Interviewer: The target is an ESX-1 secretion-associated protein from Pseudonocardiaceae: MESDPHVGLARIADVTPRTSAELVSALTRLARMADEWSDVVRGLQEPTRRLVGSAAAASVSMAARRAEEAFLELEMTLGDAQAARRSLPLATPKGEDRRPVV

The starting nanobody, numbered sequentially, is: EVQLVESGGGLVQAGGSLRLSCAASGFTASNYTNYWYRQAPGKEREWVAAIKSNGIGFYADSVKGRFTISRDNSKNTVYLQMNSLKPEDTAVYYCNVSAILPDFIFLGYWGQGTQVTVSS

Folding the sequences together gives this model.
């Protein structure tokens, strides 16, 4: 996984978030990593079954499953953080809960 | 405009079945994780099921084996098939879609909910 200037895992580990915005940024990046990692691991299930065996493939499938569950937990946490932010006194919001996908 | 509209709720006897639908508009639902949540009177909202963009479904322990999440991409609709319903499944059911954008901004959208009532 090489390429662009996205924050790597080591960079996230070096900084303790001090604001909710910094925490949300860190959790969002970790959620993206878990999702991507899980896809890679799941893609290895069949090669593992073929080259090693069915028990090893089941272990790979479980690793992928647990990473997928971690992603879901992080994404649900982001939803909670977003809801908590909306309970605070209003500031001039921008881009709140908008979705740019079509 | 992004919208999620739930339907299919109603009154059903214990042991019965219902299928909930979440029709999405303004975005392609299959690109994101779609969730079902429920909230019973006097309780916190709880997660029920999720379907990831890759099509794999996930379930809370309380509904495993009874509920199935699925999606029809041609209709841009996510379903929750609920079988072997119990009175404790009585709740307002909400669909939710969550997105992490390329610049790492999180967005979440909710439907208005559909009531499911399971009588004993």
């Amino acid at each position: 996984m090489e390429s662009d200037p996205h924050v790597g895992l080591a960079r996230i580990a070096d900084v303790t978030p001090r604001t909710s915005a910094e925490l949300v940024s860190a959790l969002t990046r970790l959620a993206r990593m878990a999702d991507e990692w899980s896809d890679v691991v799941r893609g290895l299930q069949e090669p593992t079954r073929r080259l090693v065996g069915s028990a090893a493939a089941a272990s790979v499938s479980m690793a992928a499953r647990r990473a997928e569950e971690a992603f879901l937990e992080l994404e649900m946490t982001l939803g909670d953080a977003q809801a908590a932010r909306r309970s605070l006194p209003l500031a001039t919001p921008k881009g709140e809960d908008r979705r740019p996908v079509v | 405009e992004v919208q999620l509209v739930e339907s299919g709720g109603g009154l059903v006897q214990a042991g019965g079945s219902l299928r909930l639908s979440c029709a999405a508009s303004g975005f392609t639902a299959s690109n994101y994780t779609n969730y079902w949540y429920r909230q019973a009177p006097g309780k916190e909202r709880e997660w029920v099921a999720a379907i990831k963009s890759n099509g794999i479904g996930f379930y809370a322990d309380s509904v495993k084996g009874r509920f199935t999440i699925s999606r029809d991409n041609s209709k841009n609709t996510v379903y929750l098939q609920m079988n072997s319903l119990k009175p404790e499944d009585t709740a307002v059911y909400y669909c939710n879609v969550s997105a992490i954008l390329p610049d790492f901004i999180f967005l979440g959208y909710w439907g208005q909910g559909t009531q499911v009532t399971v009588s004993s």

Designer: Every structure and outcome here is computed by a prediction model, not measured in an assay.

Interviewer: The first trial is Y32K in the binder's CDR1, where Tyr32 rests against target Val101. What happens?

Designer: Predicted binding is stronger, making this the incumbent, our best design so far. Lys32 finds no lasting partner, but the binder repositions and its Ile100 reaches target Leu78. Releasing the tyrosine contact may allow a better fit.

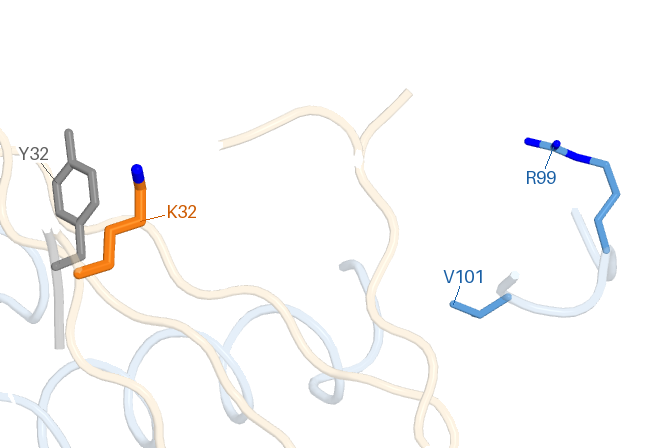
Y32K near target Arg99 and Val101, with the old side chain gray, the new one orange and target residues blue. Here and below, any dashes link polar atoms that lie close in one sampled model; the text counts only contacts that most of the models share.

Interviewer: Next come K52R, I56F and F58L in CDR2, with L101I in CDR3. Lys52 pairs with target Asp35, Ile56 touches Arg42, Phe58 covers Arg65, Glu68, Glu69 and Leu72, and Leu101's backbone bonds to Arg32.

Designer: This ranks far lower. No reliable binding arrangement emerges, so no single swap can be blamed.

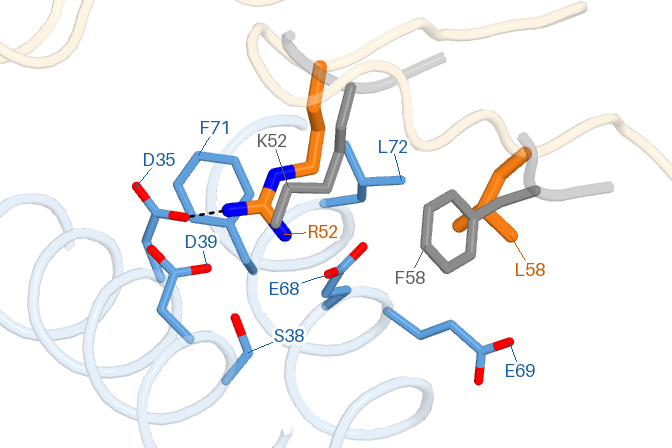
K52R and F58L around target Asp35, Glu68 and Leu72.

Interviewer: What about S53Y, at a CDR2 position without a consistent partner?

Designer: Predicted binding is essentially unchanged, and the incumbent stays. Tyr53 hydrogen-bonds to target Asp35 and Asp39, perhaps only repaying the cost of displacing water from them.

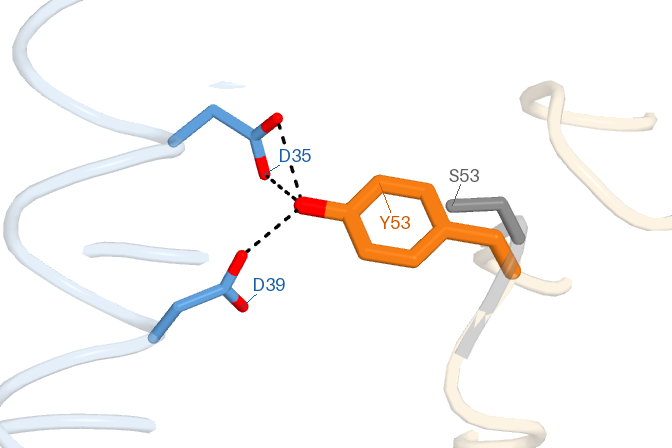
S53Y beside target Asp35 and Asp39.

Interviewer: Now F58W with F104L. Phe58 sits over the target patch around Leu72, and Phe104, in CDR3, against Thr28, Arg29 and Arg32.

Designer: The pair is expected to hurt badly, and the binder's placement becomes uncertain. Tryptophan may be too bulky, though it isn't tested alone.

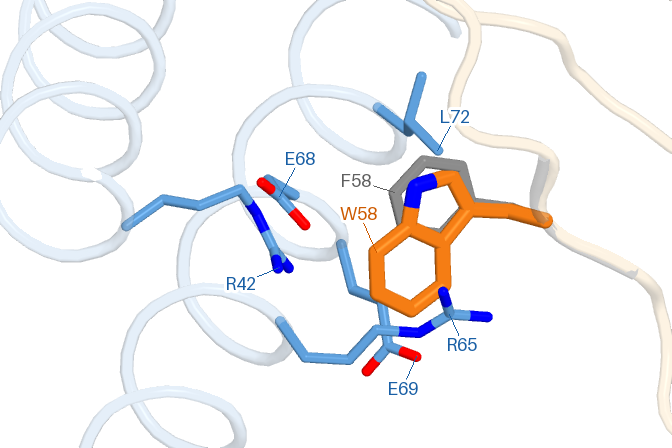
F58W overlaid on the incumbent's pose, near target Arg65, Glu68 and Leu72.

Interviewer: And F104L with Y35K? Binder Tyr35, in CDR1, hydrogen-bonds to target Glu75 and leans on Leu72 and Met76.

Designer: The modelled interaction gets weaker. Leu104 keeps the phenylalanine's partners, while Lys35 forms a salt bridge with Glu75 but loses Leu72. A charge pair may not make up for the ring's hydrophobic cover.

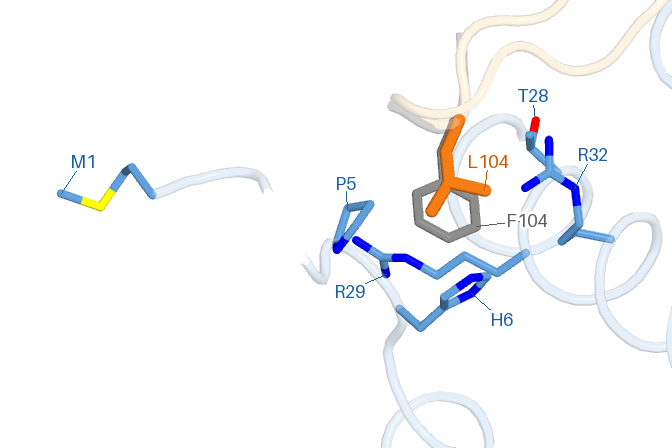
F104L beside target Thr28, Arg29 and Arg32.

Interviewer: How does F58H fare alone, at the patch around target Leu72?

Designer: It ranks about level and isn't kept. His58 retains Arg65 and Leu72, loses Glu69 and hydrogen-bonds to Glu68. A smaller, more polar ring seems tolerable here.

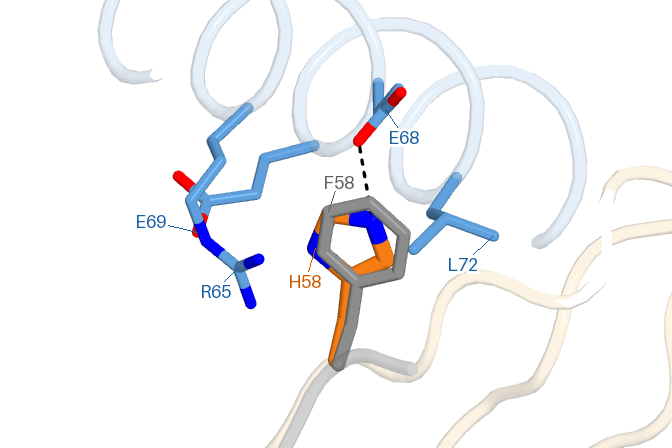
F58H among target Arg65, Glu68, Glu69 and Leu72.

Interviewer: The next trial combines G57A in CDR2 with S98I, F104L and G108T in CDR3. Gly57's backbone bonds to target Arg65, Ser98 touches Glu75, Phe104 lies by Arg32, and Gly108 grazes Gln82.

Designer: Predicted binding is much weaker. The binder moves, losing the backbone bonds to Arg65 and Arg32, and Leu104 leaves Thr28. Those losses may matter, but can't be traced to one swap.

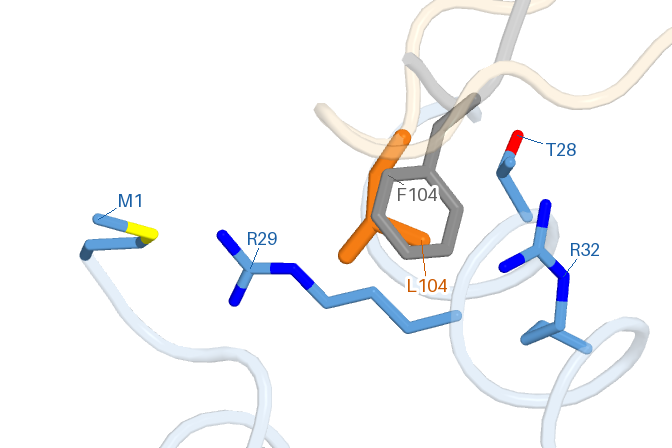
F104L near target Thr28, Arg29 and Arg32.

Interviewer: Then I56W, G57W, F104T and G108I? The old residues meet target Arg42, Arg65, the Thr28 patch and, faintly, Gln82, respectively.

Designer: That ranks lower. Trp56 spreads onto Ala64, Arg65 and Glu68, and Trp57 keeps the backbone bond. But Thr104 only skims its patch and binder Phe106 loses Gln82, so losses in CDR3 may outweigh gains in CDR2.

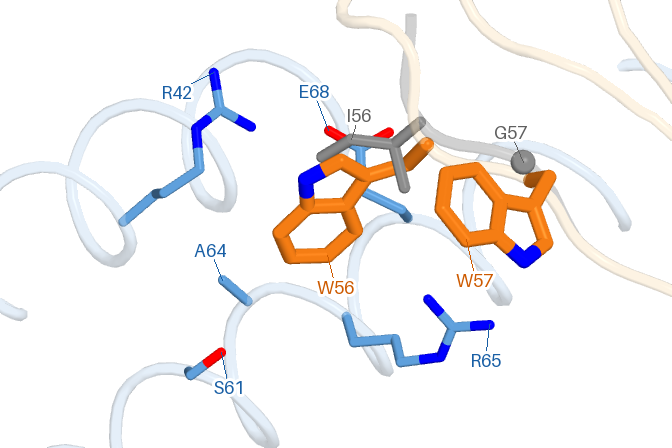
I56W and G57W near target Arg42, Arg65 and Glu68.

Interviewer: Consider N54Y, S98H, L101W and P102Y. In CDR2, Asn54 brushes target Asp39 and Glu68. In CDR3, Ser98 meets Glu75, Leu101's backbone bonds to Arg32, and Pro102 grazes that arginine.

Designer: The modelled interaction gets far weaker, with no dependable placement. Every swap adds bulk, so crowding is plausible, though unproven.

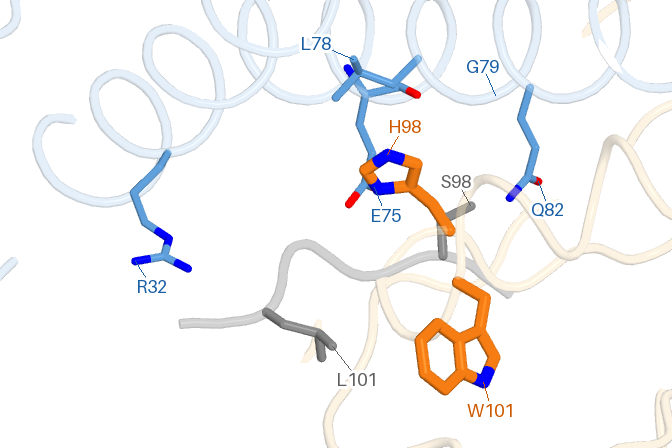
S98H and L101W overlaid on the incumbent's pose, near target Arg32 and Glu75.

Interviewer: What does F58D do, where the ring covers target Arg65, Glu68, Glu69 and Leu72?

Designer: It is predicted to bind far more weakly. Asp58 lands near the like-charged Glu69, and the displaced binder loses its contacts from Ile56 and Gly57. Since histidine is tolerated, repulsion and the missing ring are the likely causes.

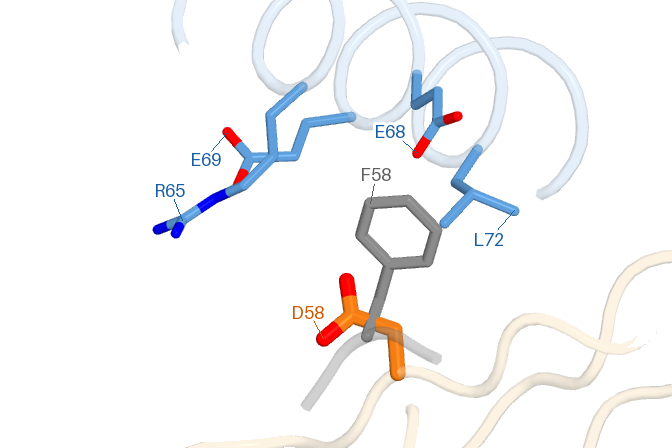
F58D beside target Arg65, Glu68, Glu69 and Leu72.

Interviewer: Now I100L, L101I, F104L and G108L, all in CDR3. Ile100 touches target Thr28 and Leu78, Leu101 and Phe104 both meet Arg32, and Gly108 skims Gln82.

Designer: These are expected to hurt considerably. Leu100 trades its partners for Ala31 and Arg32, and Leu104 loses Arg32. Side-chain shape may matter here as much as hydrophobicity.

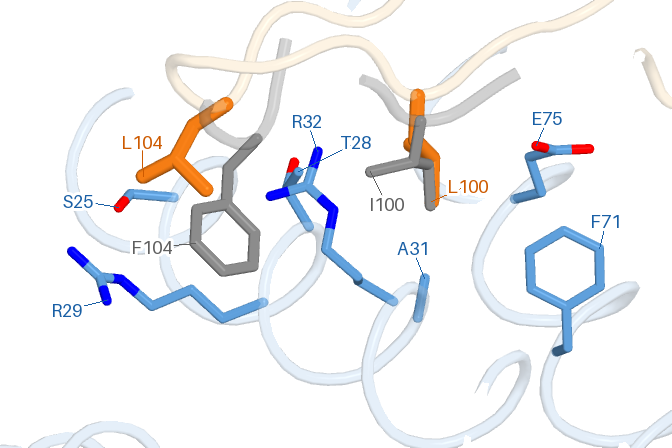
I100L and F104L near target Thr28, Ala31 and Arg32.

Interviewer: And Y35H, S98L, I100L and P102L? Tyr35 spans target Leu72, Glu75 and Met76, Ser98 meets Glu75, Ile100 reaches Thr28 and Leu78, and Pro102 brushes Arg32.

Designer: The design ranks much lower. His35 keeps the Glu75 hydrogen bond but gives up Leu72 and Met76, and Leu78 passes from binder position 100 to Leu98. Binder Ala50 and Tyr37 also lose Leu72 and Met76, respectively, suggesting that uncovering this hydrophobic patch is costly.

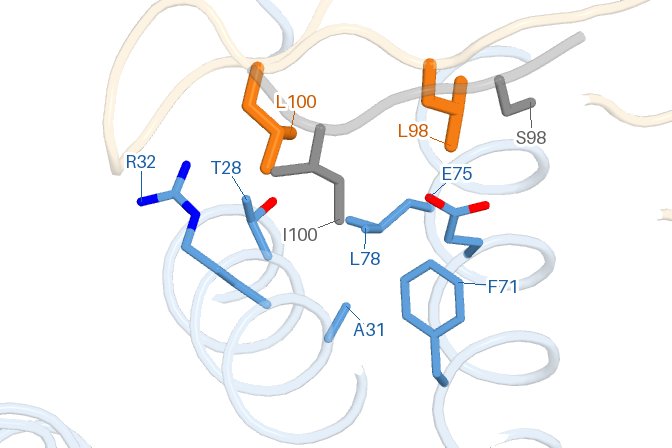
I100L and S98L near target Thr28, Glu75 and Leu78.

Interviewer: Next is I56Y with G108D. Ile56 rests on target Arg42, and Gly108 hardly reaches Gln82.

Designer: The modelled interaction gets stronger, and this becomes the incumbent. Tyr56 adds a hydrogen bond to Arg42, Asp108 forms a salt bridge with target Arg86, and binder Asn54 now bonds to Glu68. Both swaps offer an arginine a polar partner, and either could be responsible.

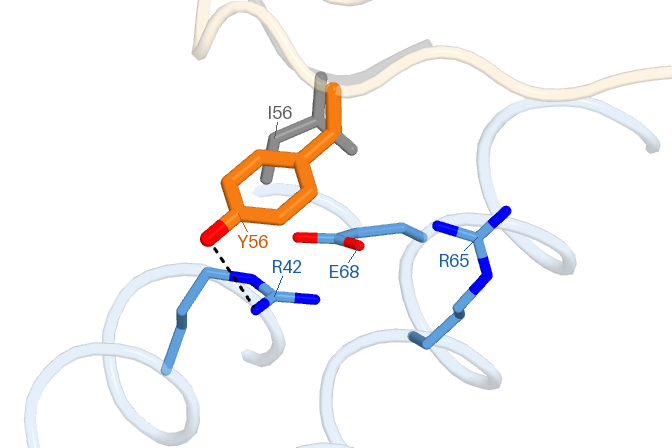
I56Y near target Arg42, Arg65 and Glu68.

Interviewer: What about A50S and P102I? Ala50, in CDR2, sits against target Leu72, while Pro102 lightly touches Arg32.

Designer: Predicted binding is far weaker, and the complex has no trustworthy arrangement. A hydroxyl may suit Leu72 poorly, or the loop may need proline's rigidity.

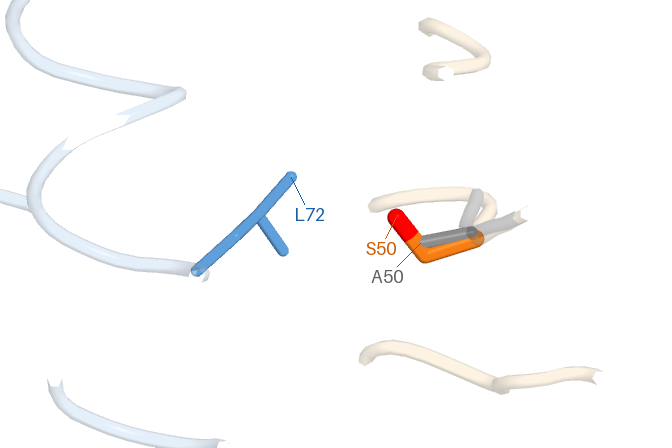
A50S overlaid on the incumbent's pose, beside target Leu72.

Interviewer: Then come K32P, Y56Q, S98K and F104D. Lys32 has no steady partner, Tyr56 bonds to target Arg42, Ser98 touches Glu75, and Phe104 covers Thr28, Arg29 and Arg32.

Designer: It is predicted to bind more tightly, so all four swaps enter the incumbent. Gln56 hydrogen-bonds to Arg42 and Arg65, and Asp104 forms a salt bridge with Arg32. Lys98 touches Glu75 without a salt bridge, and Pro32 stays unengaged. Better pairing with the arginines is a plausible reason, but no swap is isolated.

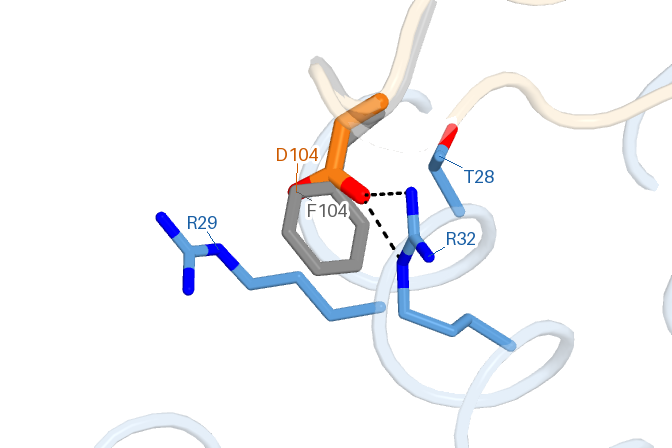
F104D beside target Thr28, Arg29 and Arg32.

Interviewer: How about K52R, G57A, K98N and D103S? Lys52 bonds to target Asp35, Ser38 and Asp39, Gly57's backbone bonds to Arg65, Lys98 meets Glu75, and Asp103, in CDR3, grazes Arg32.

Designer: The set is expected to hurt. Arg52 pairs with Asp35 and Glu68, leaving Ser38 and Asp39, and binder Gln56 loses Arg42. The other swapped positions keep their contacts, so the rearranged CDR2 bonds may be at fault.

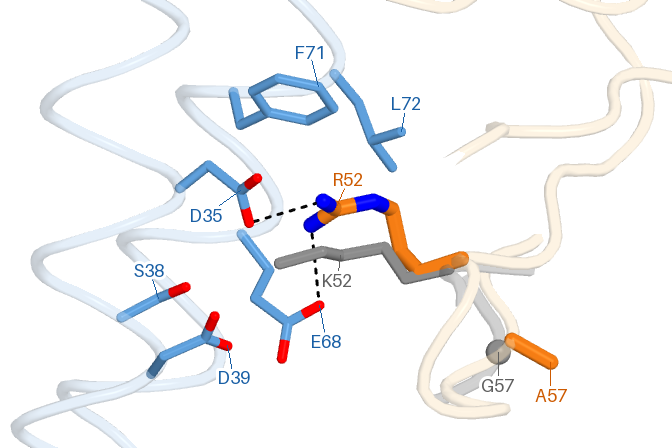
K52R and G57A near target Asp35, Asp39 and Glu68.

Interviewer: And N54Y, K98R, P102N and D103T? Asn54 bonds to target Glu68, Lys98 touches Glu75, Pro102's backbone now bonds to Arg32, and Asp103 brushes it.

Designer: This ranks lower. Tyr54 bonds to Arg42 instead, Arg98 stays on Glu75, and Asn102 loses the backbone bond. Binder Lys52 also lets go of Ser38, Asp39 and Glu68, so the cost may be shared between the loops.

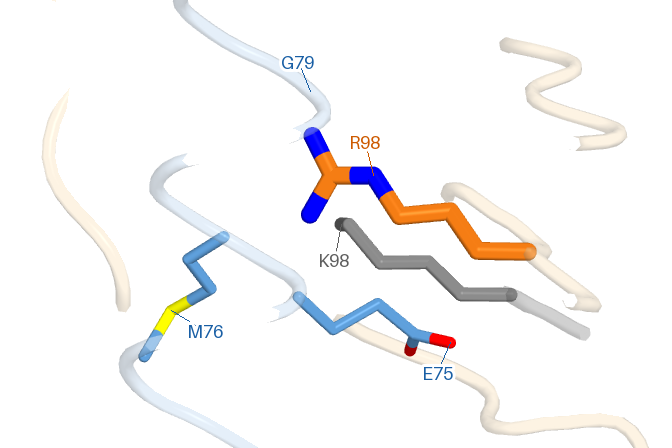
K98R near target Glu75, Met76 and Gly79.

Interviewer: Which design is best overall?

Designer: The incumbent carrying Y32P, I56Q, S98K, F104D and G108D ranks far higher than the start, with a confidently modelled interface: EVQLVESGGGLVQAGGSLRLSCAASGFTASNPTNYWYRQAPGKEREWVAAIKSNGQGFYADSVKGRFTISRDNSKNTVYLQMNSLKPEDTAVYYCNVKAILPDDIFLDYWGQGTQVTVSS

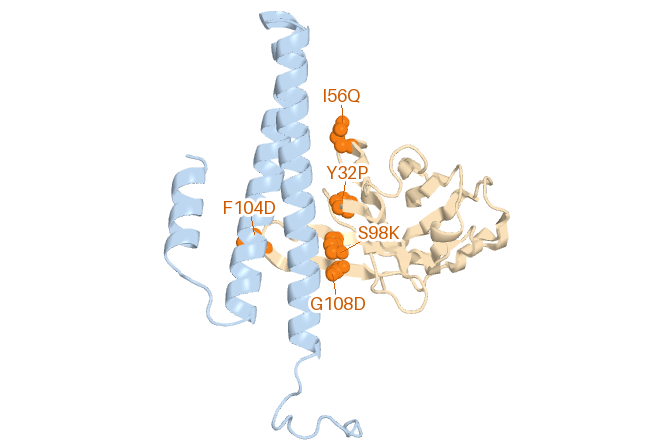
The final complex, with the target pale blue, the binder pale orange and side chains that differ from the start as orange spheres.

Interviewer: What does this target want from a binder?

Designer: The predictions favor hydrophobic cover on its helices, combined with matched polar partners. Binder Tyr35, Trp47, Ala50 and Phe58 cover target Leu72 and Met76, with Tyr35 also bonding to Glu75. Binder Ile100 and Phe106 cover target Leu78. Position 58 appears to need a modestly sized ring.

Among the polar contacts, the predictions favor lysine at binder position 52 for target Asp35 and Asp39, a hydrogen-bond acceptor at 56 for Arg42 and Arg65, and aspartate at 104 for Arg32. The backbones of binder residues 57, 101 and 102 also hold target arginines. Asp108 is less certain, as its salt bridge is absent from the final interface.

They argue against a negative charge at 58 and, more tentatively because those swaps come in groups, against replacing Tyr35, Lys52, Ile100 or Pro102. An added hydrogen bond alone, as with Tyr53, need not improve predicted binding.